# Mutational analysis of a minibinder against a DinB-like domain-containing protein

The target is a DinB-like domain-containing protein from unclassified Acidobacteriota.

Target sequence: MPDSHLNSYVRMKLAVTEETPAVKTYEESLWADLPEAKSGAIQMSLDLLDALHRRWMAFLRALPERDFNKAFMHPEWGRVPLDEAIGMYAWHCRHHAAHIENALAAARA

Starting binder sequence: MRLAFLLRLQRNFAERRFPKSKGKAAAFKRLFASIDYEKLRGMTADEEFAVWLEIFRRFAEIANSNQ

Backbone model:
């Protein structure tokens, strides 16, 4: 579950530090089948998601507005500027919405 | 950078990817109309993060709905 968020975060950092860098796709199901992903250590995944989203927000808040026109090159999606990347990852993250809600609830406790 | 700018980027993406002929357009319009931009001013970083996560969650639900 955190894998797609981590990949999104890395791709956005590559986009602002390099010149439209090519990014790899990855096999989400194969990553999910690795032993640490299957171990049932759900609290570790929730902690990672919380820290990652906090770091991601800090990163986005620090960027000047024109950096959102910077992009990475996706093999299937083509050129993806940051102003698209944010929405595209929200679109892909339906499965992760419950994890985000759990992290928000934990932060309020 | 202000949370309002990031939220505007998400709205613009939704308008571009889910045109008016789709049922999702109305849901996105309601989502972004629900944002009280005056309340965003003066928020702490933790409060902004909570708003960001909530909007991100609702965005994802609308984007992946079967409407």
């Amino acid at each position: 579950m955190p894998d797609s968020h981590l990949n999104s975060y890395v791709r956005m950092k590559l986009a602002v530090t390099e010149e439209t860098p090519a990014v790899k796709t990855y096999e989400e199901s194969l990553w999910a089948d690795l032993p640490e992903a299957k171990s049932g250590a759900i609290q570790m995944s929730l902690d990672l998601l919380d820290a990652l989203h906090r770091r991601w927000m800090a990163f986005l808040r620090a960027l000047p507005e024109r950096d959102f026109n910077k992009a990475f090159m996706h093999p299937e999606w083509g050129r993806v500027p940051l102003d698209e990347a944010i929405g595209m990852y929200a679109w892909h993250c339906r499965h992760h919405a419950a994890h985000i809600e759990n992290a928000l609830a934990a932060a309020r406790a | 950078m202000r949370l309002a700018f990031l939220l505007r980027l998400q709205r613009n993406f939704a308008e571009r990817r889910f045109p008016k002929s789709k049922g999702k357009a109305a849901a996105f319009k309601r989502l972004f109309a629900s944002i009280d931009y005056e309340k965003l001013r003066g928020m702490t970083a933790d409060e902004e993060f909570a708003v960001w996560l909530e909007i991100f969650r609702r965005f994802a639900e609308i984007a992946n709905s079967n409407q």

Every structure and every effect on binding reported here comes from computation, and none has been measured experimentally.

## 1. Arg16→Lys/Pro19→Arg/Glu48→Phe

In the starting binder, Arg16 in helix 1 forms a salt bridge with target Glu84, and Glu48 in helix 4 forms another with target Arg61. Loop residue Pro19 has no stable partner. Introducing Arg16→Lys/Pro19→Arg/Glu48→Phe gives a decline in predicted binding, so the starting design remains the incumbent.

The candidate cannot be placed reliably on the target. Phenylalanine cannot replace the glutamate's charge pairing, which may contribute, but the effects of the three mutations are not separated.

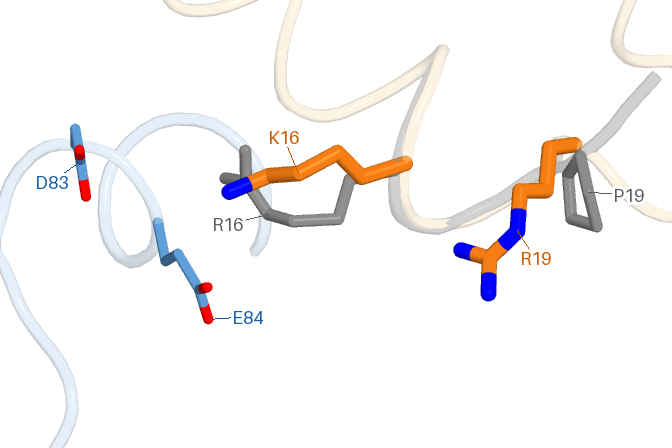
Arg16→Lys/Pro19→Arg near target Asp83 and Glu84, with old side chains in gray, new ones in orange and target residues in blue. These views use one predicted model apiece and draw its polar contacts as dashes; the text counts only contacts that most of the models share.

## 2. Leu6→Lys

Binder Leu6, in helix 1, rests against target Met57, Leu60 and Phe68. Leu6→Lys is flagged as lowering predicted affinity and is dropped.

No dependable binding geometry emerges. The likely cause is the cost of burying a charged amine in a hydrophobic patch.

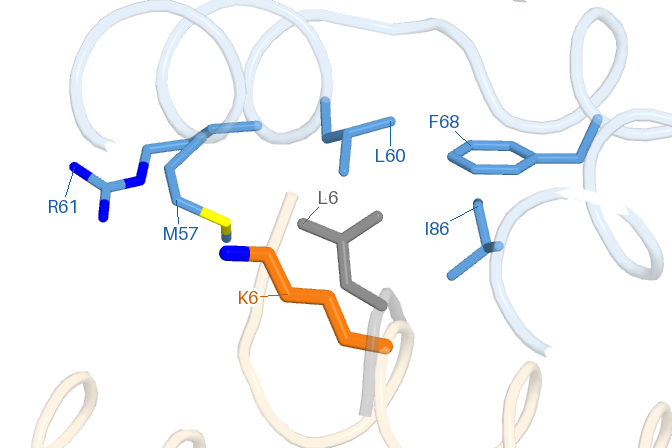
Leu6→Lys with target Met57, Leu60, Arg61, Phe68 and Ile86.

## 3. Phe56→Thr

Consider Phe56→Thr, which removes a helix 4 ring that contacts target Ala90, Cys93 and Ile100. Relative to the incumbent, predicted affinity is raised, and the mutation is carried forward.

Thr56 keeps target Ala90 and Cys93 but not Ile100. Target Trp91 gains packing from binder Phe59 and a hydrogen bond from binder Asn64 while losing binder Arg17, and binder Gln10 leaves target Ile86. The smaller side chain may let helix 4 settle more favorably against the tryptophan.

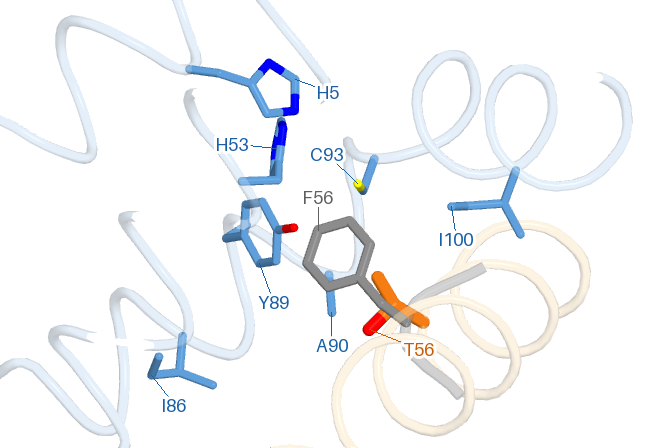
Phe56→Thr among target residues including Ala90, Cys93 and Ile100.

## 4. Arg2→Ser

Arg2, in the binder's N-terminal loop, lies against target Arg61, hydrogen-bonds to the target backbone at Arg61 and Leu63, and pairs with target Glu65. In the presence of Arg2→Ser, modelled binding appears enhanced, and this candidate becomes the incumbent.

Ser2 only grazes target Arg61, but the backbone of binder Met1 gains hydrogen bonds to target Leu60, Arg61 and Leu63. A short side chain probably makes room for the terminus to dock, outweighing the lost salt bridge.

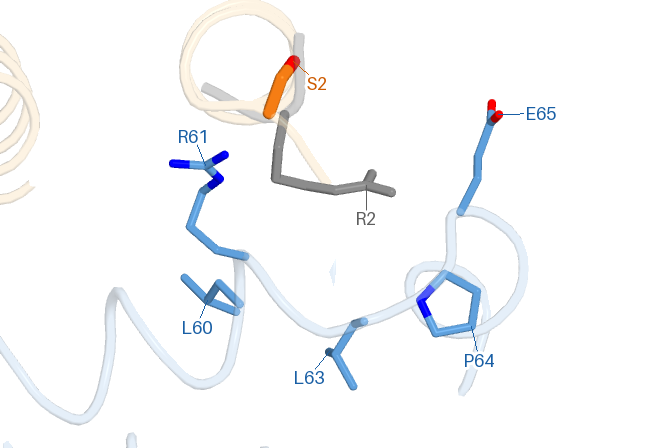
Arg2→Ser with target Leu60, Arg61, Leu63, Pro64 and Glu65.

## 5. Ser2→Trp

Ser2→Trp puts a large ring where the binder's serine just brushes target Arg61. The computed verdict is strongly detrimental, and Ser2 stays.

The bound arrangement becomes uncertain. Since serine also outperforms arginine, bulk at this position plausibly obstructs the neighboring backbone hydrogen bonds.

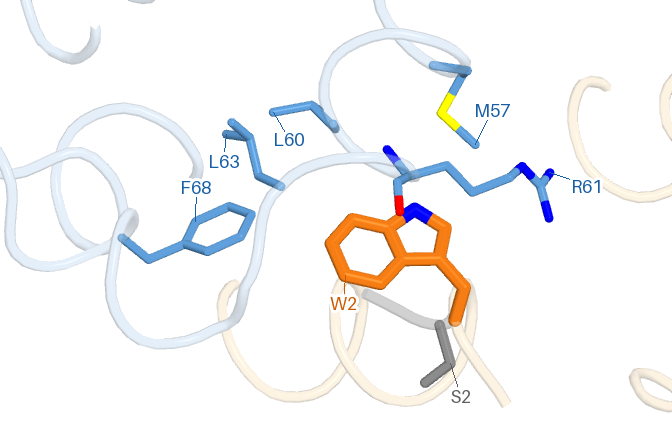
Ser2→Trp with target Met57, Leu60, Arg61, Leu63 and Phe68.

## 6. Ala63→Trp

Binder Ala63, late in helix 4, sits against target Trp91. The Ala63→Trp candidate seems, by prediction, to bind less strongly than the incumbent and is set aside.

Trp63 still touches target Trp91, but binder Phe13 and Phe18 no longer do. The added ring appears to disrupt the aromatic packing that a methyl group allows.

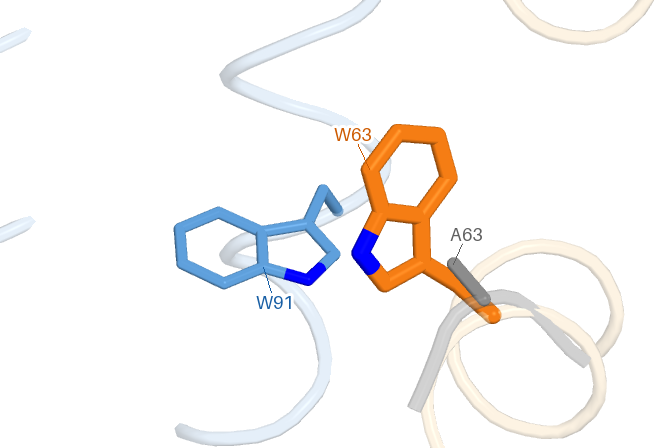
Ala63→Trp beside target Trp91.

## 7. Phe49→Tyr

In the incumbent, Phe49 of helix 4 contacts target His53 and Arg54. Introducing Phe49→Tyr produces no appreciable shift in predicted binding, and the incumbent stands.

Tyr49 preserves that packing and adds hydrogen bonds to target Asp50, including its backbone. These bonds may only repay the cost of removing water from the hydroxyl.

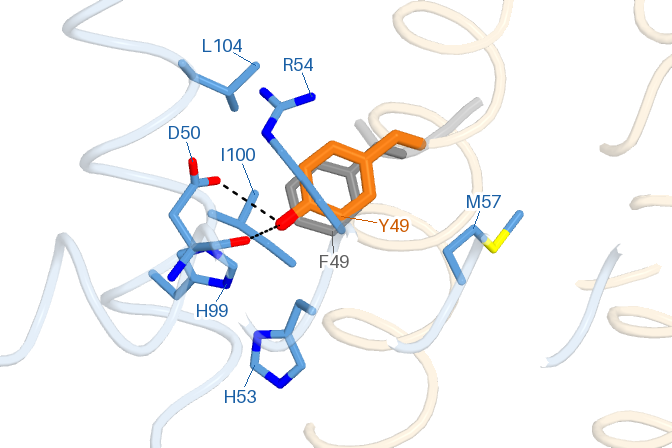
Phe49→Tyr among target residues including Asp50, His53, Arg54 and Met57.

## 8. Met1→Glu/Gln10→Leu/Phe49→Val

Binder Met1 bonds through its backbone to target Leu60, Arg61 and Leu63 and lies against target Pro64, Glu65 and Phe68. Gln10 in helix 1 touches target Ala90, and binder Phe49 meets target His53 and Arg54. Met1→Glu/Gln10→Leu/Phe49→Val is flagged as raising predicted affinity, and all three mutations are kept.

Glu1 retains the terminal contacts and adds a hydrogen bond to the backbone of target Glu65, despite their like charges. Leu10 meets target Ile86, and Val49 meets target Arg54 and Met57. Binder Leu3 loses target Met57, and binder Thr56 loses target Cys93. The new hydrophobic pairings may help, although no single mutation can be credited.

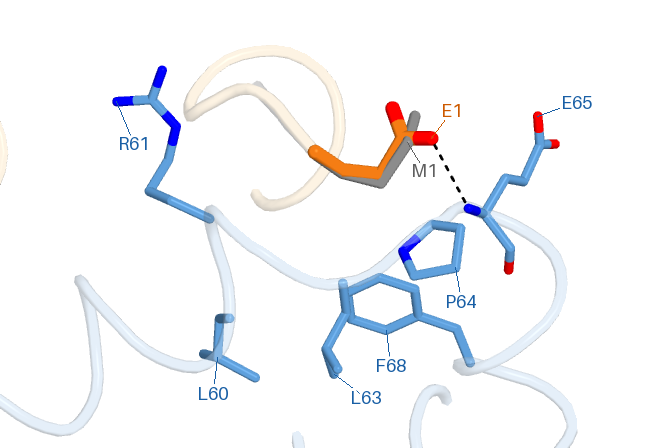
Met1→Glu with target Leu60, Arg61, Leu63, Pro64, Glu65 and Phe68.

## 9. Asp46→Ser/Leu53→Ile/Phe59→Ala

Consider Asp46→Ser/Leu53→Ile/Phe59→Ala, all in binder helix 4. Asp46 forms a salt bridge with target Arg54, Leu53 touches target His53, and Phe59 covers target Ala90 and Trp91. Relative to the incumbent, predicted affinity is sharply lowered, and the candidate is discarded.

The complex is too uncertain for contacts to be assigned. Removing both a charge pair and an aromatic contact probably loosens the helix.

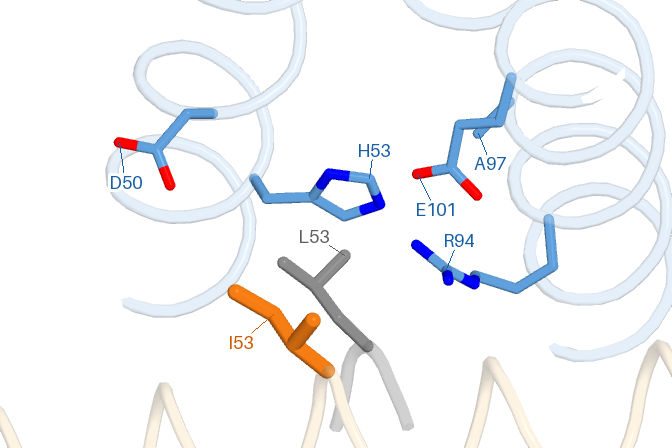
Leu53→Ile with target Asp50, His53, Arg94, Ala97 and Glu101.

## 10. Glu1→Gln/Leu6→Met/Leu9→Pro

Binder Glu1 holds the terminus against target Leu60, Arg61, Leu63, Pro64, Glu65 and Phe68. In helix 1, Leu6 contacts target Met57, Leu60 and Phe68, and Leu9 contacts target Phe68 and Asp83. With Glu1→Gln/Leu6→Met/Leu9→Pro present, modelled binding appears greatly diminished, and none is retained.

Gln1 loses target Pro64 and some hydrogen bonding. Met6 and Pro9 both lose target Phe68, with Pro9 lying against target Asp83 and Ile86. Thinner packing and proline's tendency to distort helices are both plausible causes.

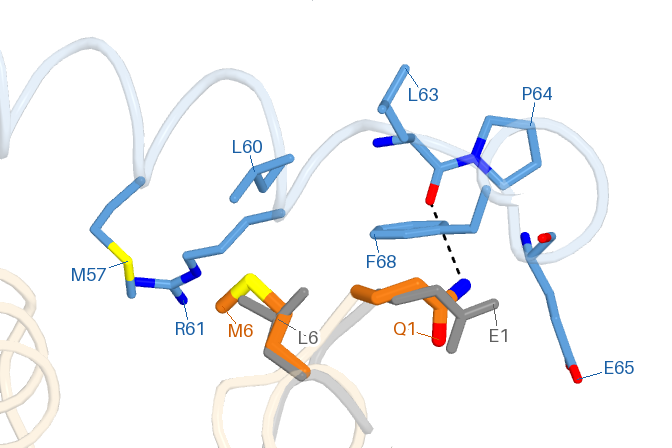
Glu1→Gln/Leu6→Met among target residues including Met57, Leu60, Glu65 and Phe68.

## 11. Phe5→His/Asp46→Asn/Phe59→Asn

Binder Phe5, in helix 1, leans on target Glu65 and Phe68. In helix 4, Asp46 pairs with target Arg54, and Phe59 covers target Ala90 and Trp91. The computed verdict on Phe5→His/Asp46→Asn/Phe59→Asn is severely detrimental, leaving the incumbent in place.

No well-defined complex results. As in candidate 9, binder Asp46 and Phe59 are lost together, suggesting that at least one matters, though His5 may also contribute.

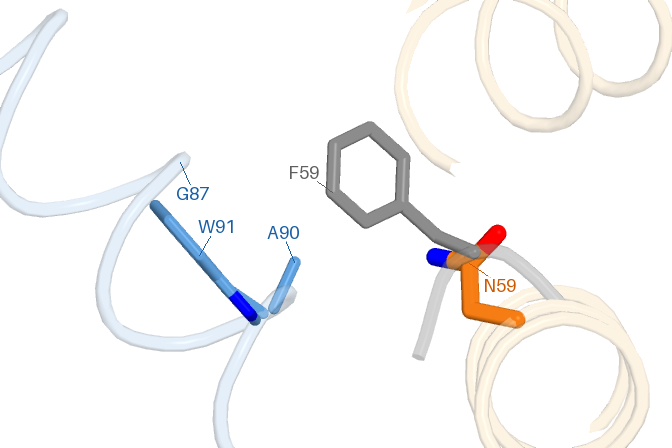
Phe59→Asn, overlaid on the incumbent's pose, with target Gly87, Ala90 and Trp91.

## 12. Ala63→Leu

Ala63→Leu enlarges the binder's methyl contact with target Trp91 into a branched chain. This candidate seems to bind far less strongly than the incumbent in the prediction, and Ala63 stays.

Binder Leu63 still reaches target Trp91, but binder Arg17 and Phe18 lose contact with that residue, and binder Asn64 loses its hydrogen bond to the tryptophan's backbone. Crowding is again likely, although size alone does not explain why leucine is so costly when the larger tryptophan is less so.

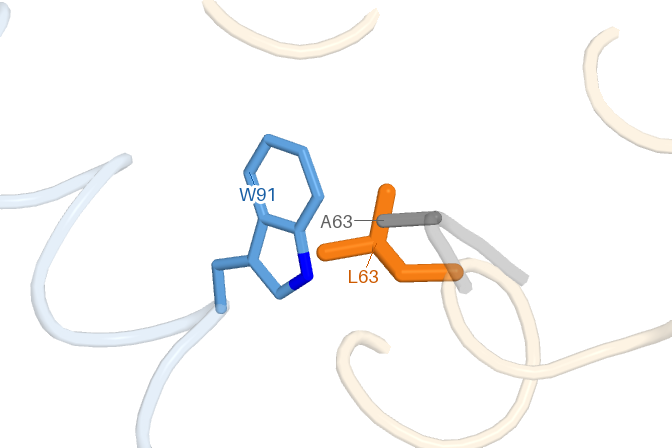
Ala63→Leu beside target Trp91.

## 13. Glu1→Pro

Binder Glu1 hydrogen-bonds to target Leu60, Arg61, Leu63 and Glu65 and touches target Pro64 and Phe68, but its negative charge sits near that of Glu65. Introducing Glu1→Pro yields an improvement in predicted binding and a new incumbent.

Pro1 keeps a backbone hydrogen bond to target Arg61 and nestles against target Arg61, Leu63 and Phe68. Relief of repulsion and a compact nonpolar ring may outweigh the hydrogen bonds given up.

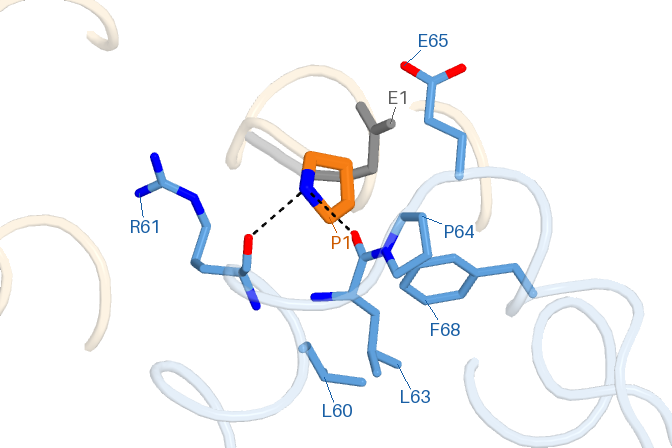
Glu1→Pro with target Leu60, Arg61, Leu63, Pro64, Glu65 and Phe68.

## 14. Arg16→Tyr/Val49→Ala/Thr56→Asp

In the incumbent, Arg16 pairs with target Glu84, Val49 contacts target His53, Arg54 and Met57, and Thr56 touches target Ala90. Arg16→Tyr/Val49→Ala/Thr56→Asp is flagged for a large fall in predicted affinity and is rejected.

Its placement on the target is unresolved. The mutations remove a salt bridge, shrink a packing side chain and put charge opposite a nonpolar residue, and any of these could be responsible.

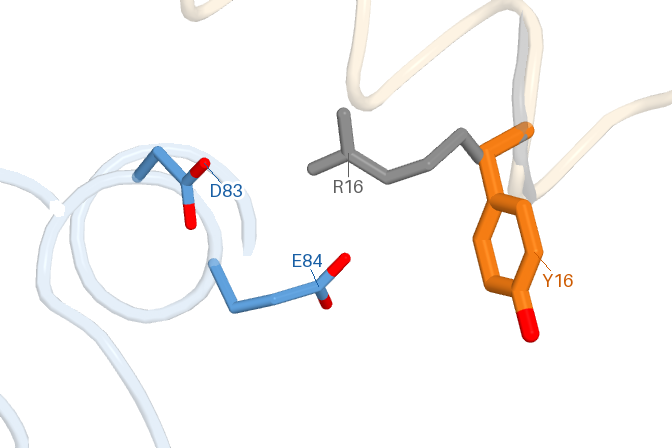
Arg16→Tyr, overlaid on the incumbent's pose, with target Asp83 and Glu84.

## 15. Leu6→Val

Consider Leu6→Val, which shortens the binder side chain spanning target Met57, Leu60 and Phe68. Relative to the incumbent, predicted affinity is lowered, so leucine is kept.

Val6 reaches only target Leu60. Together with the lysine result, this suggests that the patch needs both nonpolar character and sufficient reach.

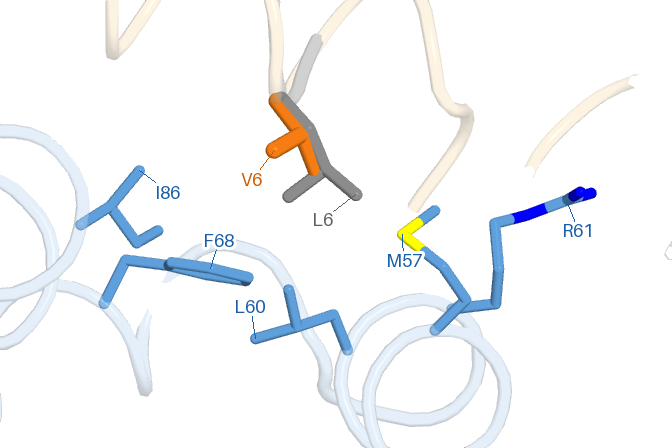
Leu6→Val with target Met57, Leu60, Arg61, Phe68 and Ile86.

## 16. Leu53→Phe

Binder Leu53, in helix 4, rests on target His53. In the presence of Leu53→Phe, modelled binding appears diminished, and the mutation is not adopted.

Phe53 keeps that contact and adds target His96 and Ile100. Binder Arg57 gains target Ala97, while binder Val49 loses target His53. These broader contacts do not readily explain the decline.

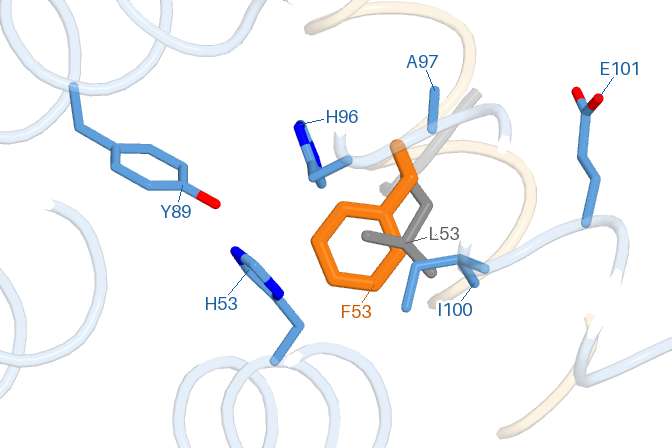
Leu53→Phe among target residues including His53, His96, Ala97 and Ile100.

## Final design and target preferences

The best design is candidate 13, which differs from the start by Met1→Pro/Arg2→Ser/Gln10→Leu/Phe49→Val/Phe56→Thr. It is predicted to bind far better than the starting binder, and its interface is modelled with confidence.

Final binder sequence: PSLAFLLRLLRNFAERRFPKSKGKAAAFKRLFASIDYEKLRGMTADEEVAVWLEITRRFAEIANSNQ

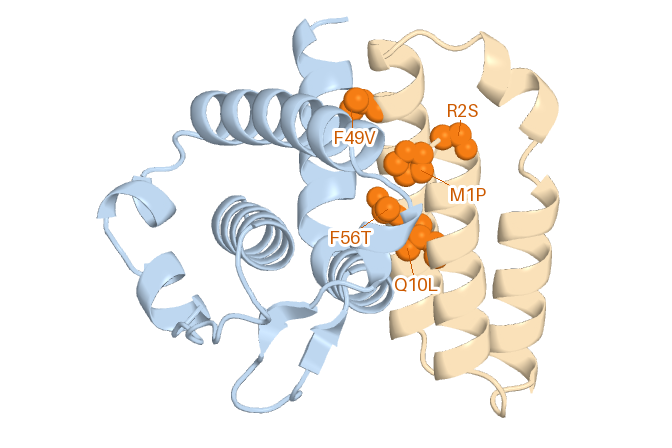
The final complex, with the target in pale blue, the binder in pale orange and side chains that differ from the start as orange spheres.

At the binder's N-terminus, the predictions favor compact residues: proline at position 1, against target Arg61, Leu63 and Phe68, and serine at position 2. In helix 1, Phe5, Leu6 and Leu9 surround target Phe68, with leucine the best residue tested at position 6, and Leu10 meets target Ile86.

Target Trp91 is enclosed by binder Phe13, Arg17, Phe18, Phe59, Ala63 and Asn64, an arrangement that favors a small residue at position 63. Elsewhere in helix 4, Thr56 and Leu53 each outperform phenylalanine, while Val49, like Leu10, is supported only as part of a combination. Binder Arg16, Asp46 and Glu48 complement target Glu84, Arg54 and Arg61, respectively. Every candidate altering one of these pairs has weaker predicted binding, though none is tested alone.

The predictions disfavor bulk at binder positions 2 and 63, and lysine or a shortened side chain at position 6. Less directly, they argue against proline within helix 1, aspartate at position 56 and removal of the Phe59 ring. Overall, they favor side chains that preserve the packing around target Phe68 and Trp91 over those that merely add contacts.